Designing a minibinder against a hemerythrin-like protein

The target is a hemerythrin-like domain-containing protein from Desulfobulbales: MPEWKDEYKIGISAVDAQHKRLFQLIGELQAAIHDGLRSSHIVSLLDSLDQYKTRHFNLEEQYMNESDYPGLAEQREAHAAFTAKFQELKSVYQDKGMSPQLVNDIKSELIGWVQDHVTGLDREFGQYYQDWKK

The starting binder has 92 residues: GLTPRRRRRALRRIRKFRRFFRSNALRNGTFENFTSDSEAASVVASKLDELIAKAESGTLTSDDLFEFYDILDALAVNVPDGDEYIEEIFAD

Co-folded model of the target and the binder:
Amino acid sequence: MPEWKDEYKIGISAVDAQHKRLFQLIGELQAAIHDGLRSSHIVSLLDSLDQYKTRHFNLEEQYMNESDYPGLAEQREAHAAFTAKFQELKSVYQDKGMSPQLVNDIKSELIGWVQDHVTGLDREFGQYYQDWKK
Amino acid sequence: GLTPRRRRRALRRIRKFRRFFRSNALRNGTFENFTSDSEAASVVASKLDELIAKAESGTLTSDDLFEFYDILDALAVNVPDGDEYIEEIFAD
Repeated sequence: MPEWKDEYKIGISAVDAQHKRLFQLIGELQAAIHDGLRSSHIVSLLDSLDQYKTRHFNLEEQYMNESDYPGLAEQREAHAAFTAKFQELKSVYQDKGMSPQLVNDIKSELIGWVQDHVTGLDREFGQYYQDWKK
Repeated sequence: GLTPRRRRRALRRIRKFRRFFRSNALRNGTFENFTSDSEAASVVASKLDELIAKAESGTLTSDDLFEFYDILDALAVNVPDGDEYIEEIFAD
């Protein structure tokens, strides 16, 4: 189960709050999948995650831009790739509904991605930002 | 220092936050947890006025901007949904 830990904080309070909210959303999505809840509930969680990740990426990239983060282009590319994958999975659902393969793709490409990104590239940005402010 | 473009952007954002802060602090609303008394709210309001004046006169430094970001961090920690206010402040 995806679990938020304070050690995941990168030291930008607004971004940390949004990372915590993202972990809540992927945790709810994982639980809904695990418990076999209705497809409409899973889709509602996907829509919430979709809207919230867009807000989060915008804010995060603003902090990166303001601090002249050298990795901004890499981050934008990762954010764009995730957004494209997200739209692809939503289209599969709209066309064919839920399936075991779609469930597996949501777990790996959405839930896993958020966990890996926050503890990877976003942590790297956090370290840069704290040094930038010194 | 800041480039003229960065200074103008900073000024716009500090003014936006000052407007939210005064409006909410005066109405005993969203920013009550940001500061625990009216004197602390007055200190933050004075700091924002100082930063605006520096931006308007072209003397705003990177250290001044770091102070503004520290104020935003305090908003995000102490005010429910403070991150949403920061999103609005950064909206161009």

The site is mostly helical. The binder's first helix faces the target's Gln62, Glu66 and Asp68, its fourth reaches Ser13, Ala14, Trp132 and Lys133, and its fifth lies along Gln18, Arg55, Leu59 and Tyr63. Every structure and every judgment of binding here comes from computation, with nothing measured in the laboratory. Each trial makes one change to the template, meaning the best design so far.

The binder's Ala76, in the fourth helix, rests against the target's Ser13 and Ala14. What happens with lysine in its place? The variant ranks far worse, and no reliable bound arrangement emerges. A long, charged side chain probably cannot fit where a methyl group sits close to the target.

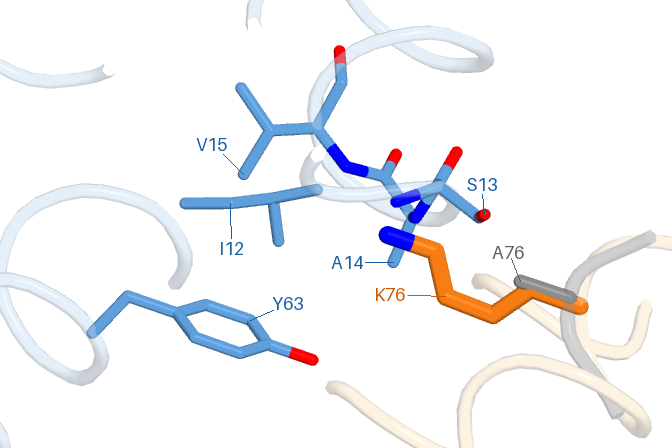
Lysine in place of Ala76 is overlaid on the template's pose near the target's Ser13 and Ala14, with the old side chain gray, the new one orange and target residues blue. Here and below, any dashes link polar atoms that lie close in one sampled model; the discussion ignores those that don't recur across predictions.

How does the binder fare with alanine in place of Glu84, a fifth-helix residue that forms a salt bridge with the target's Arg55? It is a much poorer predicted binder. Alanine only grazes Arg55, and the loss of a negative charge beside that arginine is the likely cost.

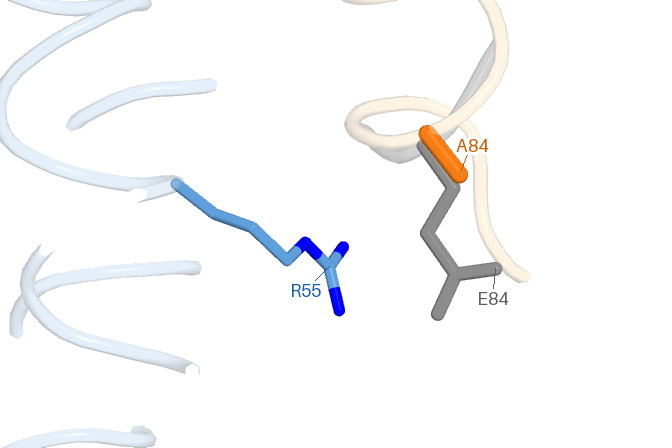
Alanine in place of Glu84 is shown with the target's Arg55.

In the first helix, the binder's Arg6 hydrogen bonds to the backbone of the target's Asn65 and Glu66 and pairs with its Asp68. Can tyrosine stand in for it? Predicted binding is far weaker, and the complex cannot be modelled with confidence. Tyrosine can donate a hydrogen bond, but it lacks the positive charge that this acidic patch seems to need.

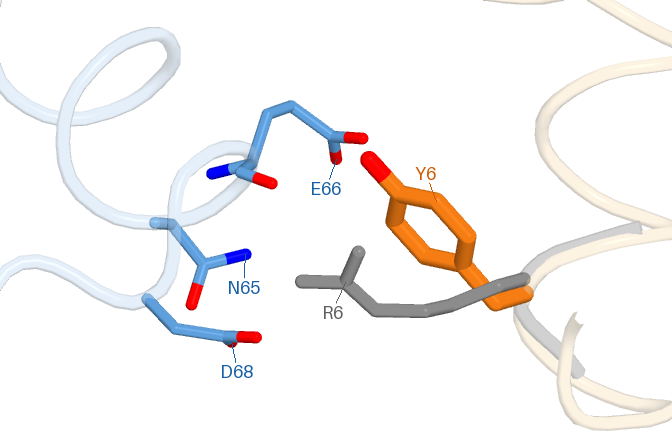
Tyrosine in place of Arg6 is overlaid on the template's pose beside the target's Asn65, Glu66 and Asp68.

What about histidine in place of Glu87? This fifth-helix glutamate hydrogen bonds to the target's Gln18, lies against Arg55 and Leu59, and forms a salt bridge with Arg55. The design ranks far worse, with its placement on the target left uncertain. A mostly neutral ring presumably matches neither the charge nor the flexible reach of glutamate.

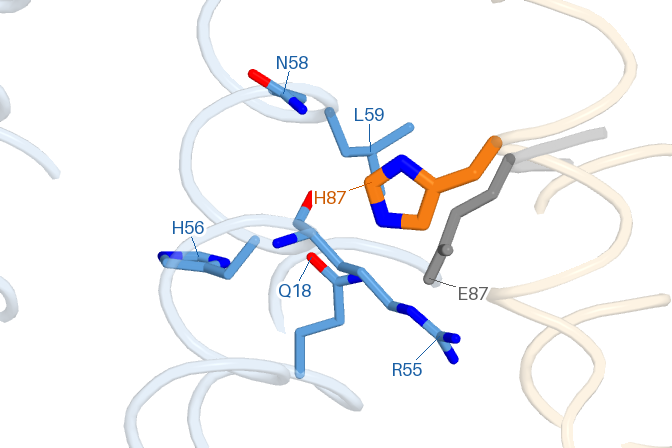
Histidine in place of Glu87 is shown with target residues including Gln18, Arg55 and Leu59.

The binder's Phe17, in the first helix, has no lasting contact with the target. Does leucine in its place matter? The result is a better predicted binder, and Leu17 joins the template. Leucine makes no steady contact either. Elsewhere, the binder's Asp73 gains a salt bridge with the target's Lys133, while its Arg13 loses a hydrogen bond to the target's Gln62. The helices may settle differently, but the contacts do not clearly explain the gain.

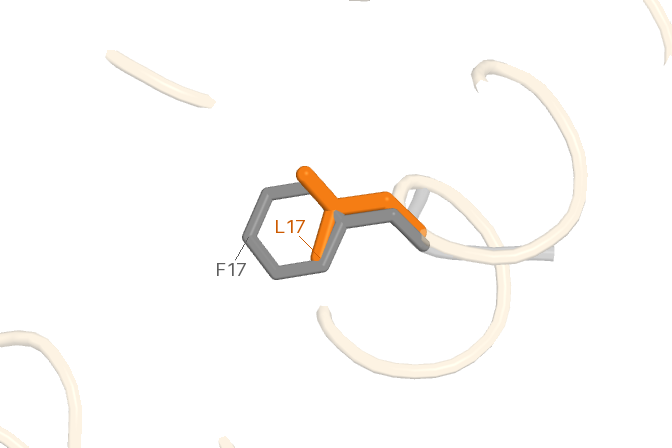
Leucine in place of Phe17 is shown with no target residue close enough to draw.

What if the binder carries glutamate in place of Arg6, which in this template bonds to the backbone of the target's Glu66 and pairs with Asp68? It is predicted to bind far more weakly, and no dependable complex is found. The acidic patch probably repels the reversed charge. Together with the tyrosine result, this suggests that the position needs a positive side chain.

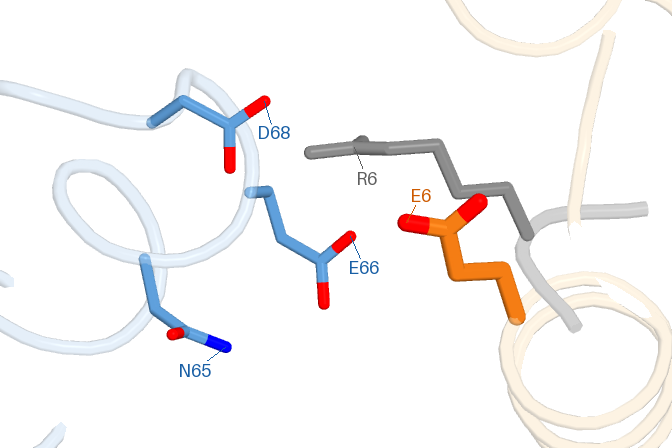
Glutamate in place of Arg6 is shown with the target's Asn65, Glu66 and Asp68.

The binder's Phe66, in the fourth helix, leans on the target's Trp132 and Lys133. What does proline do there? The ranking stays about level, so the template keeps phenylalanine. Proline touches Lys133 but not Trp132. The binder's Tyr69 gives up a hydrogen bond to the target's Glu66 and picks up Tyr63, while the binder's Ile86 leaves the target's Ala14. The ring at position 66 appears to contribute little that cannot be made up elsewhere.

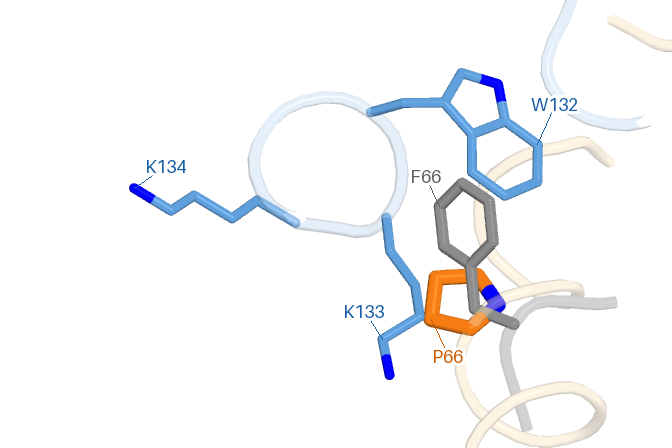
Proline in place of Phe66 is shown with the target's Trp132, Lys133 and Lys134.

How does tryptophan serve in place of Arg13, the first-helix residue that forms a salt bridge with the target's Glu66? This variant ranks worse. Tryptophan lies against Glu66 without pairing with its charge, and the binder's Ile86 loses touch with the target's Ala14 and Tyr63. Bulk seems a poor substitute for charge here, and it may also nudge the fifth helix.

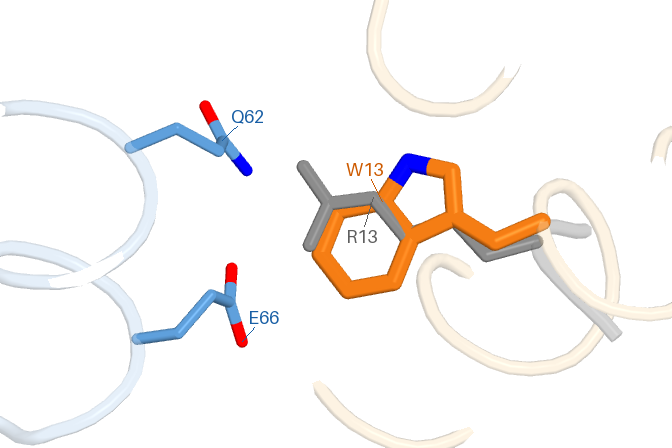
Tryptophan in place of Arg13 is shown with the target's Gln62 and Glu66.

The binder's Tyr69, in the fourth helix, hydrogen bonds to the target's Glu66 and rests on Trp132. What follows when phenylalanine takes its place, removing just the hydroxyl? The design is predicted to bind more tightly, and Phe69 is carried forward. The ring now nestles against the target's Tyr63, Glu66 and Trp132. In these largely aromatic surroundings, nonpolar packing is apparently worth more than the hydrogen bond.

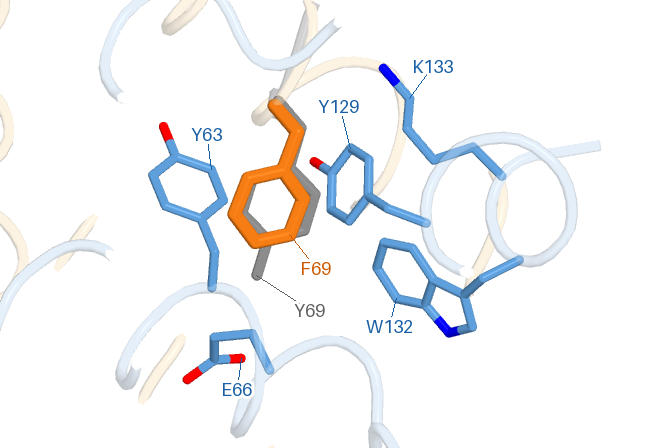
Phenylalanine in place of Tyr69 is shown with the target's Tyr63, Glu66, Tyr129, Trp132 and Lys133.

And with leucine in place of Phe69, the ring lying against the target's Tyr63, Glu66 and Trp132? Predicted binding hardly moves, and phenylalanine stays. Leucine keeps only the Trp132 contact, and the binder's Asp73 loses its salt bridge with the target's Lys133. Being hydrophobic may matter more at this position than being aromatic.

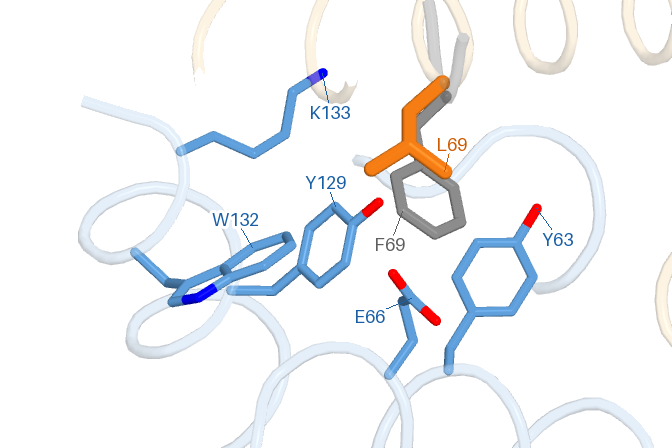
Leucine in place of Phe69 is shown with the target's Tyr63, Glu66, Tyr129, Trp132 and Lys133.

What comes of arginine in place of the binder's Phe66, still lying against the target's Trp132 and Lys133? The variant ranks better, and the template takes on Arg66. Arginine keeps both contacts and adds a hydrogen bond to the Trp132 backbone. The binder's Phe69 and Asp73 now reach the target's Tyr129, with Asp73 hydrogen bonding to it and leaving Ser13, while the binder's Asp83 loses its hydrogen bond to the target's Gln18. Arginine's long stem can pack while its tip bonds, which, along with the shift toward Tyr129, may explain why it gains where proline does not.

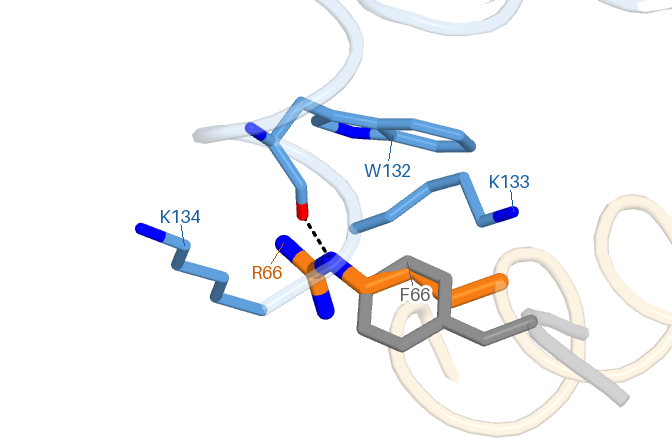
Arginine in place of Phe66 is shown with the target's Trp132, Lys133 and Lys134.

The binder's Phe69 now touches the target's Tyr63, Glu66, Tyr129 and Trp132. How does glutamine do in its place? It gives a far poorer predicted binder. Glutamine merely brushes Tyr63 and Tyr129, and the binder's Arg13, Arg66 and Asp73 lose hydrogen bonds to the target. Contacts gained by the binder's Asp83 and Glu84 do not compensate. Since the similarly sized leucine is tolerated on the earlier template, polarity is the likely problem.

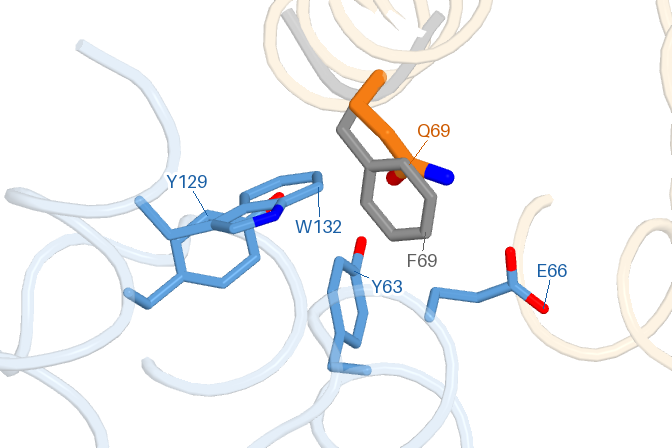
Glutamine in place of Phe69 is shown with the target's Tyr63, Glu66, Tyr129 and Trp132.

Does valine in place of Glu50, a third-helix residue with no steady target contact, make a difference? The design ranks about the same and is not kept. Valine also makes no steady contact. In the fifth helix, Asp83 and Glu84 engage the target's Gln18 and Arg55, while Ile86 loses the target's Ala14 and Phe90 loses a backbone hydrogen bond to Gln62. These shifts may roughly cancel.

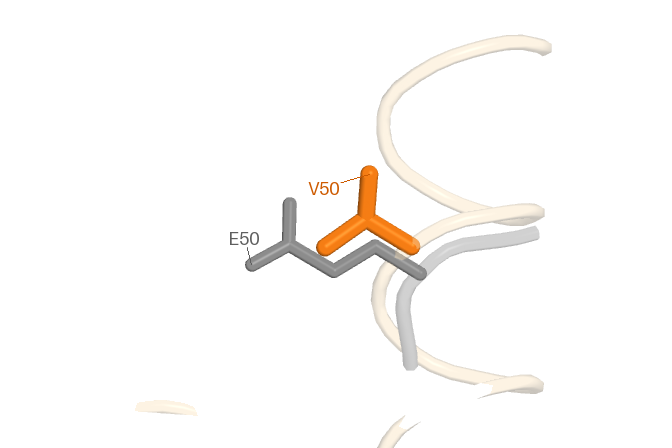
Valine in place of Glu50 is shown with no target residue close enough to draw.

The binder's Ile86, in the fifth helix, sits against the target's Ala14, Leu59 and Tyr63. What happens with phenylalanine there? The ranking falls steeply, and the model yields no trustworthy placement. Both side chains are hydrophobic, so shape is the probable cause: a rigid ring may be too large for the space isoleucine fills.

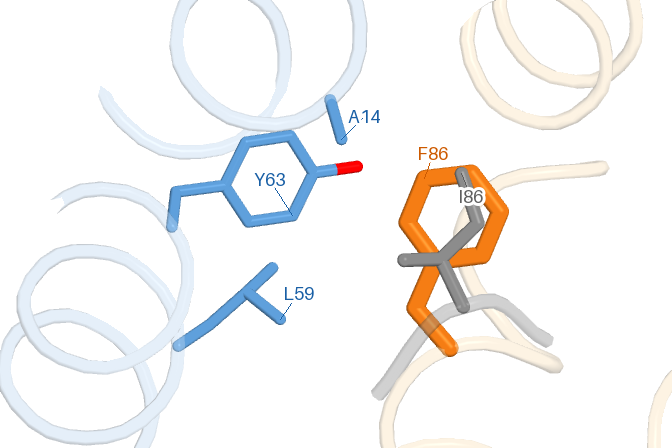
Phenylalanine in place of Ile86 is overlaid on the template's pose beside the target's Ala14, Leu59 and Tyr63.

What is the effect of glutamine in place of the binder's Glu67, which lies in the fourth helix without a lasting target contact? Predicted binding is essentially unchanged, and so is the template. Glutamine finds no partner either. The binder's Asp83 and Glu84 gain contacts while its Arg66, Asp73 and Ile86 lose some, and the charge at position 67 seems unimportant.

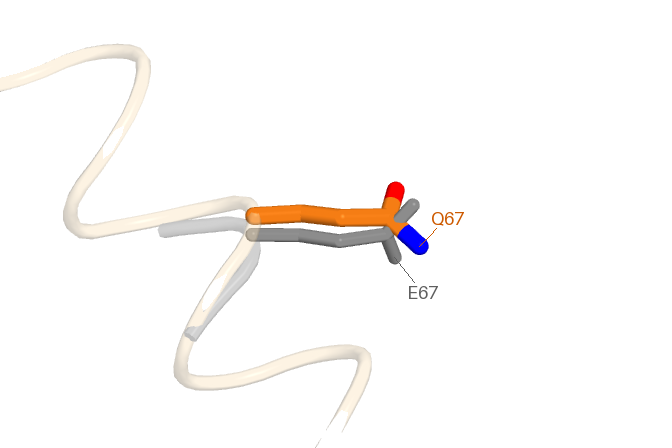
Glutamine in place of Glu67 is shown with no target residue close enough to draw.

The binder's Ile71, also in the fourth helix, has no steady hold on the target. How does leucine compare? The two rank about equally, so isoleucine remains. Leucine makes no lasting contact, though the binder's Phe69 and Asp73 leave the target's Tyr129, and its Asp73 and Asp83 hydrogen bond to the target's Ser13 and Gln18. The two arrangements appear to be of similar worth.

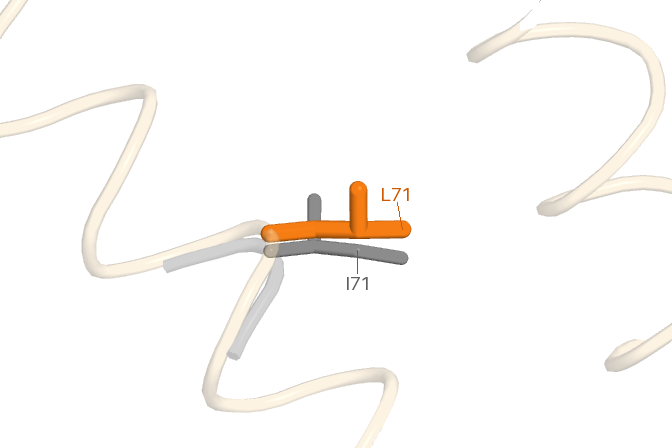
Leucine in place of Ile71 is shown with no target residue close enough to draw.

The best design overall carries Leu17, Arg66 and Phe69. It ranks far better than the starting binder, and its interface is predicted with confidence.

Its sequence is: GLTPRRRRRALRRIRKLRRFFRSNALRNGTFENFTSDSEAASVVASKLDELIAKAESGTLTSDDLREFFDILDALAVNVPDGDEYIEEIFAD

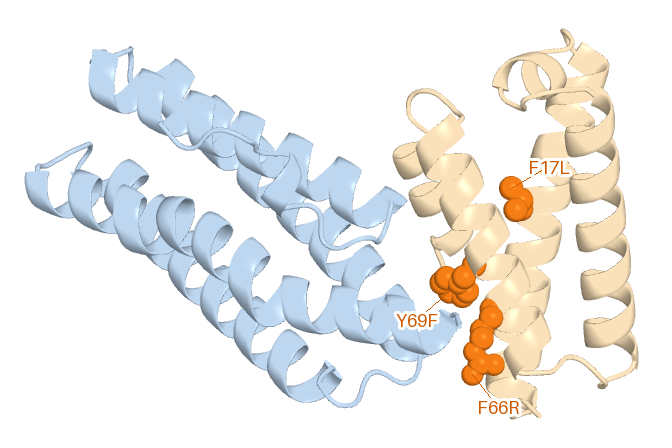
The whole final complex is shown with the target pale blue, the binder pale orange and the side chains that differ from the start as orange spheres.

The predictions favor a binder that matches the target's charges around a hydrophobic center. The target's Glu66 and Asp68 call for positive side chains, supplied by the binder's Arg6 and Arg13 and by the untested Arg9. The target's Arg55 calls for acidic ones at binder positions 87 and 84, although the Glu84 salt bridge comes and goes between models. The binder's Asp70 and Asp73, also untested, pair with the target's Lys133.

In the center, the predictions favor a nonpolar side chain at binder position 69, either phenylalanine or leucine, facing the target's Trp132. The binder's Ile86 and the untested Phe90 cover the target's Leu59 and Tyr63, and a small residue suits position 76, against the target's Ser13 and Ala14. Arginine ranks best of the residues tried at binder position 66, and leucine helps at 17 without steady target contact, while positions 50, 67 and 71 tolerate the changes tried. The predictions argue against removing or reversing the paired charges, putting a polar group at 69, and crowding positions 76 or 86 with larger side chains.